# Substitutions in a minibinder against a Gemmobacter DUF4440 protein

The target was the DUF4440 domain-containing protein from Gemmobacter.

Target sequence: MRRQAGSCLRTAAHRLRRPCPRPRRRGTSGGMNADSYTRAFATAFSTQDADSLVRLLSDDAEVVTATGQHCDGREAARLAFMAEFEGTFRSARLVSGRAKLRPVGPGAALLSQRYVLAGATGPDGTDLPRCALLLSACIIMRPDGWQALTCHITALT

Starting binder sequence: MIRIYKIPKRQHDLLYAVAMRLLDEDEDADVEFLGPAQDYVRMDRRDAERLVEVLKRTRHEHTDQFSEEEIDDVIDTLKRMARGEGVVEEEEQ

This is the structural model for those sequences.
Amino acid sequence: MRRQAGSCLRTAAHRLRRPCPRPRRRGTSGGMNADSYTRAFATAFSTQDADSLVRLLSDDAEVVTATGQHCDGREAARLAFMAEFEGTFRSARLVSGRAKLRPVGPGAALLSQRYVLAGATGPDGTDLPRCALLLSACIIMRPDGWQALTCHITALT
Amino acid sequence: MIRIYKIPKRQHDLLYAVAMRLLDEDEDADVEFLGPAQDYVRMDRRDAERLVEVLKRTRHEHTDQFSEEEIDDVIDTLKRMARGEGVVEEEEQ
């Protein structure tokens, strides 16, 4: 932060820089918020726990996995994640990066979460370099917590 | 001046994640990872300082995945890099 750290407390310019951001909702205390959702996703992925991963999906979710498997429904997604965790993601982890949450209605939001994928291996067992992933999801509040109606995981280049 | 630093063992994942966060937030940032194991980082001093600030600001987002000591170690590493310590190669303009 060299001298011009930008817009911190310069007060004078906070108006034009960009809208307030803020955490509006600072995480509501009543249930899983977006931060909780993305941490649960990263934890389940990083422990290769397909059952916990698919509990974050609606029964009829549409999923595209990081390896490009297009899954129609929670059970197809479970099988795809299990296959990934038996292969290229056997020892992989996700490190959480920036997330954005855009409410689109009561109990519904669009979520974008960036992750770093580390520890993936290729078909010959060699380590693959780290790369960035984007999780894009439409999540809806259910009695048991947020579940994704769509969940697409894309490698960023 | 652009410099290349060796990343200490076990600090790669968090340092890489912080760098991706900086690159996502700032189009002018120029941080590149080198080597087949991505164990070298190439950046100028300004970007090294910005990585320190990004990690400090986003610290709470990493405490589920990294211990406080691990986070502090990466902050210290980035601060040393910003001071020009650990340089394995320099590129002058």

All structures and effects described here were computed from a structural model, and however plausible, none was verified by measurement.

1. For D64H, the predicted change in binding was essentially none. D64, on the binder's second helix, had rested against target R39 and formed a salt bridge with it. Histidine kept the packing in a shifted pose but gave up the charge pair, which suggested that this bridge contributed little. The starting design remained the current lead.

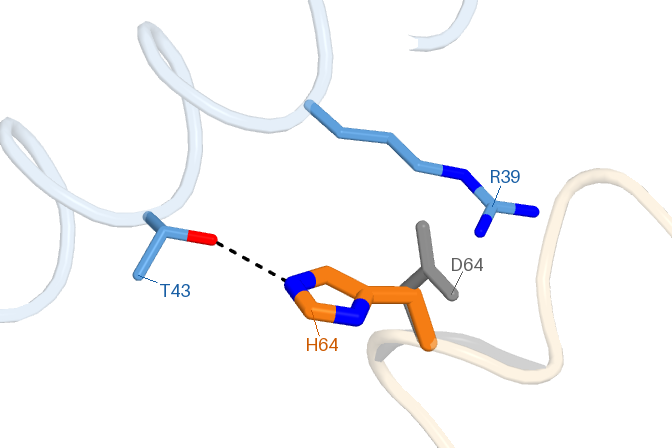
D64H beside target R39 and T43, with the old side chain in gray, the new one in orange and target residues in blue. Only one of the repeated predictions is pictured each time, with dashes for its possible hydrogen bonds; only those that persist from model to model count as bonds in the text.

2. Looking at R21F+L23I, the modelled verdict was neutral. R21, on the binder's first helix, had held its positive charge close to target R98, whereas phenylalanine lay against target S96 and G97. Neither residue at position 23 made a lasting contact. Binder A17 and M20 gained packing on target V116, but D24 lost its salt bridge to target R98. Such gains and losses may have cancelled, and neither substitution was kept.

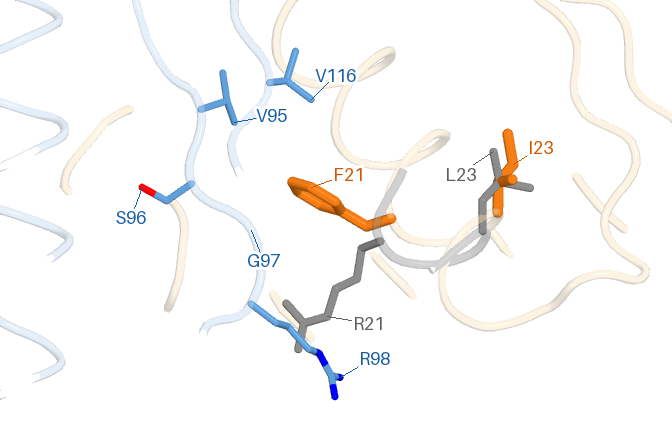
R21F+L23I with target V95, S96, G97, R98 and V116.

3. A17P was flagged for a large predicted loss of affinity. The alanine had sat against target V95, and the mutant could not be placed reliably on the target. Proline lacks the amide hydrogen a helix needs, so it probably distorted the first helix, which carried much of the interface.

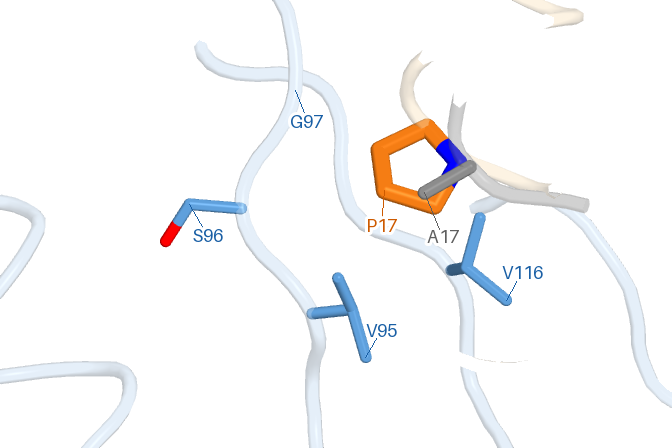
A17P overlaid on the earlier pose, near target V95, S96, G97 and V116.

4. Mutant R21W+E61L, modelled against the target, showed a large gain in affinity and became the current lead. Tryptophan lay against target G97 and R98, plausibly replacing charge repulsion with a broad ring suited to an arginine neighbour. Binder position 61 went from grazing target G97 to grazing R39. As the pose moved, binder H12 gained a hydrogen bond to target R130, and binder M20 and D24 settled against target V116 and R98, respectively. The contacts made tryptophan the likelier contributor, but neither substitution was tested alone.

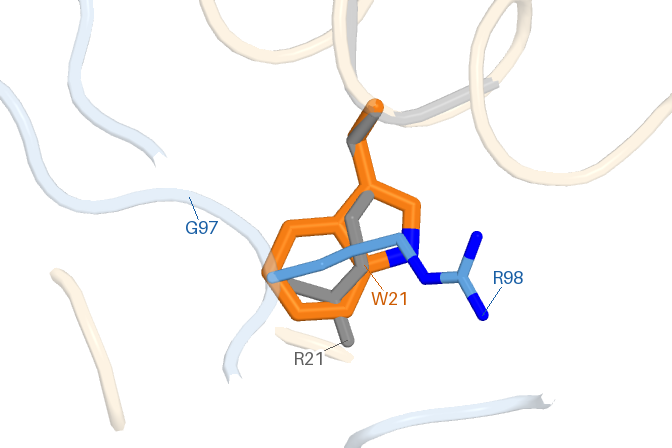
R21W with target G97 and R98, the old binder overlaid on the new pose.

5. The takeaway for H62Y was that predicted binding held steady. Histidine, on the second helix, had only brushed target V95 and S96, while tyrosine packed against V95 and hydrogen-bonded to the S96 backbone. The binder shifted, however, losing hydrogen bonds from H12 to target R130 and from the H60 backbone to target R39. The trade appeared even, and the current lead stayed.

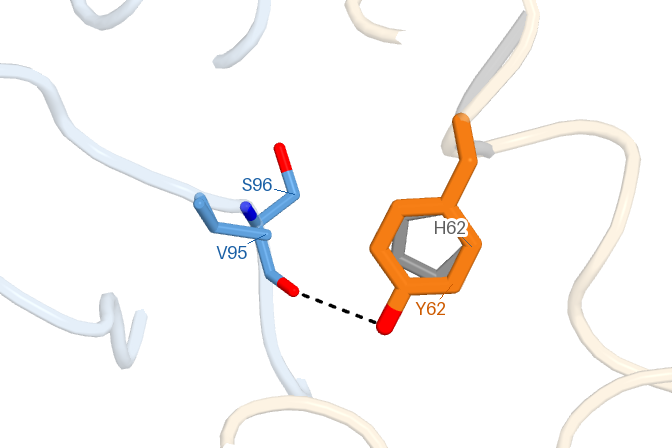
H62Y with target V95 and S96, the old binder overlaid on the new pose.

6. For E32D, the computed change in binding was a steep decrease. E32, on the binder's second strand, had no persistent target contact, yet shortening it by one methylene left no dependable pose. Aspartate is less suited to strands and may have unsettled the fold, but the contacts offered no explanation.

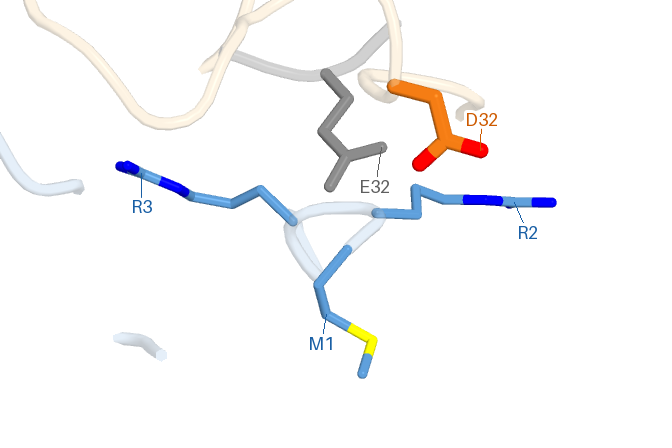
E32D overlaid on the earlier pose, near target M1, R2 and R3.

7. Looking at E27F, the predicted verdict was strongly unfavorable. This binder loop glutamate had not engaged the target consistently, and with phenylalanine the binding mode became uncertain. A large hydrophobic ring may have suited the loop poorly, though no lost contact of E27 accounted for the result.

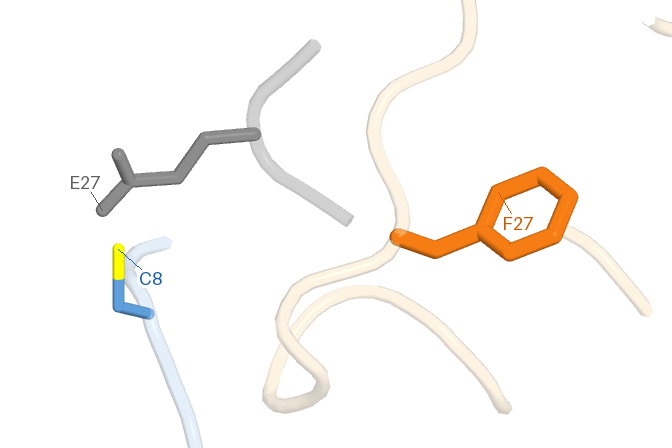
E27F overlaid on the earlier pose, near target C8.

8. V31F drew a flag for a severe loss of modelled affinity. The valine was another loop residue without a stable target contact, and again no convincing complex emerged. Any harm was presumably indirect, perhaps from the larger ring crowding the binder's own structure.

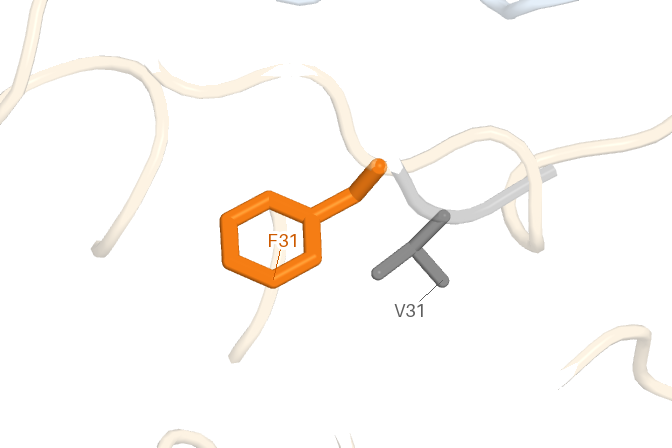
V31F overlaid on the earlier pose, with no target residue close enough to draw.

9. Mutant D13V, assessed against the target, showed about the same predicted affinity. D13, on the first helix, had formed salt bridges with target R93 and R130, and valine exchanged these for packing on target A118. Binder H12 lost hold of R130, but the backbones of binder A37 and Q38 gained hydrogen bonds to it, and binder Y16 reached target C131. The rearrangement apparently compensated for the missing charge, and the current lead kept D13.

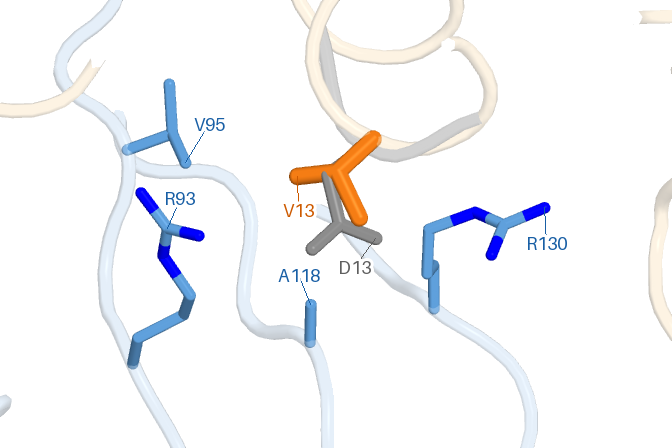
D13V with target R93, V95, A118 and R130.

10. The takeaway for E32L was that predicted binding deteriorated sharply. Like aspartate before it, leucine left the binder without a well-defined placement. Leucine is comfortable in strands, so strand preference alone could not explain both mutants. Glutamate's length and charge may both have mattered, for reasons the interface did not reveal.

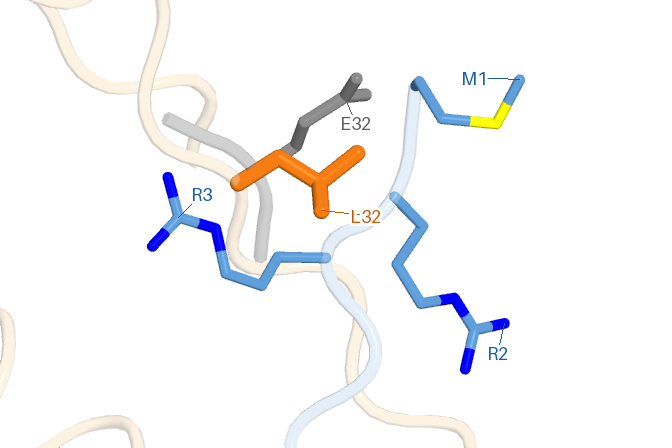
E32L overlaid on the earlier pose, near target M1, R2 and R3.

11. For H12Q, the predicted change in binding was an increase, and this mutant became the current lead. Histidine, on the first helix, had both leaned on target R130 and hydrogen-bonded to it, and glutamine kept only the hydrogen bond. In the adjusted pose, the backbone of binder A37 also bonded to R130, and binder F66 met target R93. The flexible amide may have left more room for the A37 loop to engage the arginine.

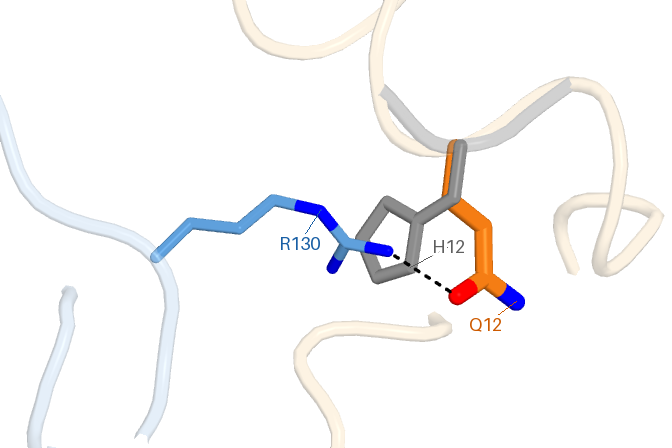
H12Q with target R130, the old binder overlaid on the new pose.

12. Looking at G35S, the computed verdict was heavily unfavorable. Neither residue held a target contact, but the loop just beyond let go: binder A37 lost its hydrogen bond to target R130, and Q38 lost both its packing on target P129 and its bond to the R130 backbone. Glycine probably allowed a backbone conformation that presented this loop to the target.

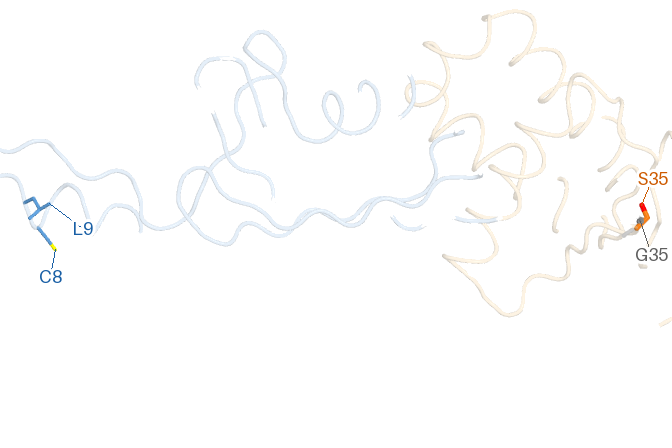
G35S with target C8 and L9.

13. E25Q was flagged for a large drop in expected affinity. In the current lead, E25 on the first helix lay against target R98, and the mutant had no trustworthy pose. Since glutamine is similar in size but neutral, the negative charge may have mattered near this arginine-rich surface, although E25 had shown no salt bridge.

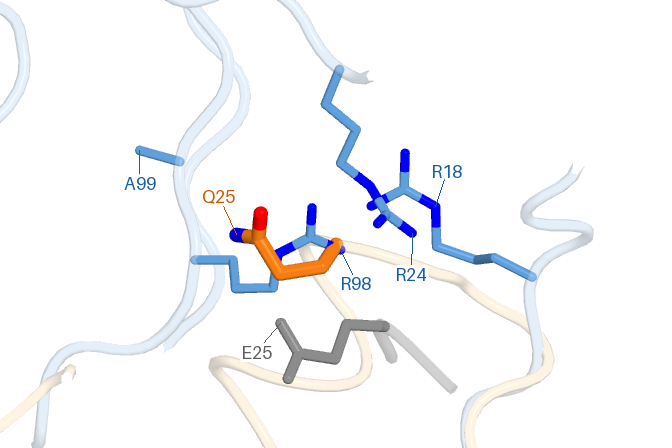
E25Q overlaid on the earlier pose, near target R18, R24, R98 and A99.

14. Mutant D24E, modelled against the target, showed no real change in affinity. The longer acid preserved the packing and salt bridges with target R98 and R114, while binder F66 slipped off target R93. These flexible arginines seemed able to accommodate either length, and D24 was retained.

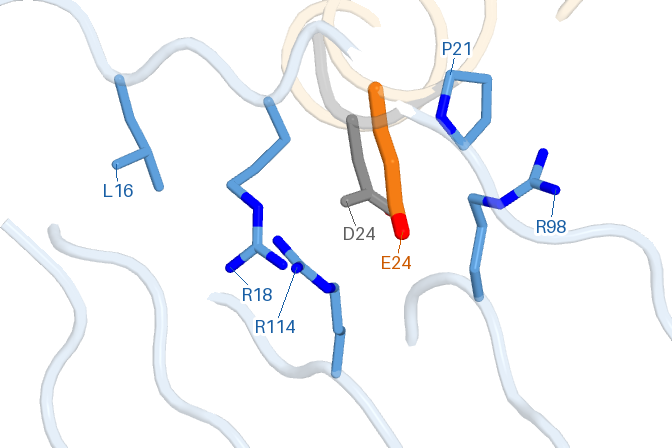
D24E with target L16, R18, P21, R98 and R114.

15. The takeaway for D13Q was that predicted binding fell steeply. The salt bridges to target R93 and R130 gave way to a hydrogen bond with R93 and packing on target A118. New contacts, including binder M20 and L23 against target L16, did not make up the difference. Charge loss alone was an incomplete explanation, because valine had been tolerated. Valine may have fitted better, or the charge may have mattered more once binder H12 had become glutamine.

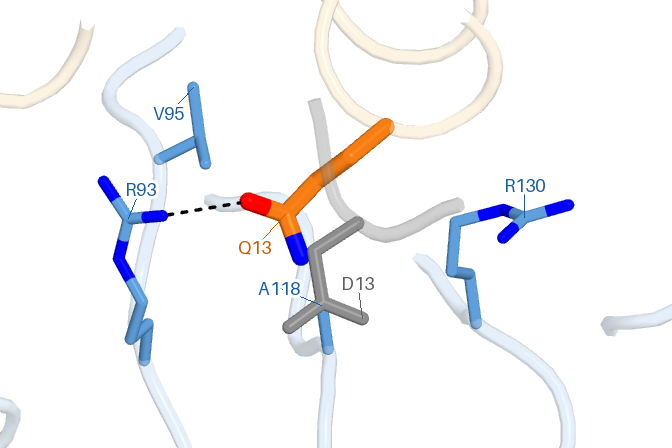
D13Q with target R93, V95, A118 and R130.

16. For L23F, the computed change in binding was an increase, making this mutant the current lead. Neither side chain held a steady target contact, but the pose moved and binder M20, a helical turn away, gained packing on target R114, Y115 and A132. This indirect gain apparently outweighed losing the salt bridge from binder D24 to target R98, along with the contacts of binder A17 and F66 with target V116 and R93.

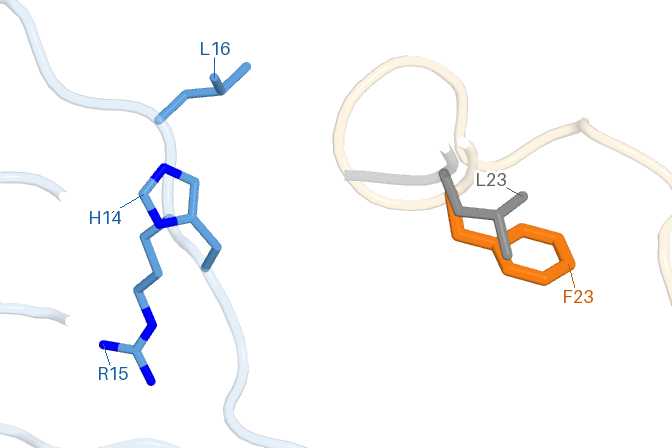
L23F with target H14, R15 and L16.

The best design overall carried H12Q+R21W+L23F+E61L. It was predicted to bind far better than the start, with a confidently modelled interface.

Final binder sequence: MIRIYKIPKRQQDLLYAVAMWLFDEDEDADVEFLGPAQDYVRMDRRDAERLVEVLKRTRHLHTDQFSEEEIDDVIDTLKRMARGEGVVEEEEQ

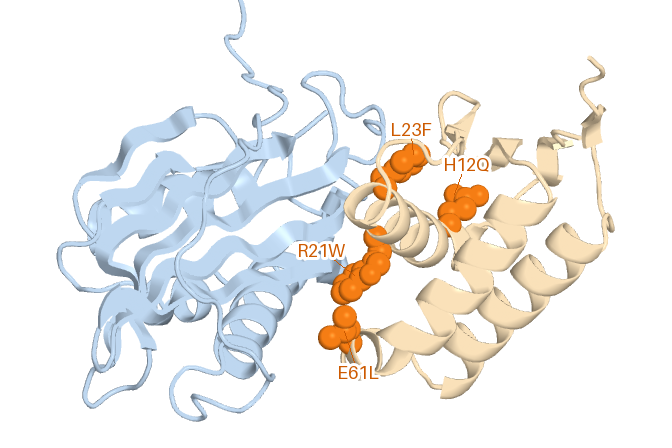
The whole final complex, with the target in pale blue, the binder in pale orange and the side chains of H12Q+R21W+L23F+E61L as orange spheres.

The predictions favored a first helix that laid nonpolar side chains across the target's strands: Y16 on target V116, a small A17 on V95, M20 across R114, Y115, V116 and A132, and W21 on G97 and R98. Tryptophan arrived together with L61, and phenylalanine at position 23 seemed to help indirectly. Around this patch, the target's arginines were best met by acidic or polar binder residues: Q12 at R130, D13 between R93 and R130, an acid at position 24 by R114, and E25 near R98. Binder Y16, A37 and Q38 hydrogen-bonded to target R130, while binder Q65 and F66 covered target L94 to S96. The salt bridge from binder D64 to target R39 appeared dispensable.

The predictions disfavored proline at binder position 17 and glutamine in place of D13 or E25, and a positive charge facing target R98 looked unhelpful. They also favored leaving binder E27, V31, E32 and G35 alone, since every substitution tried there was very costly even though none of these residues steadily touched the target.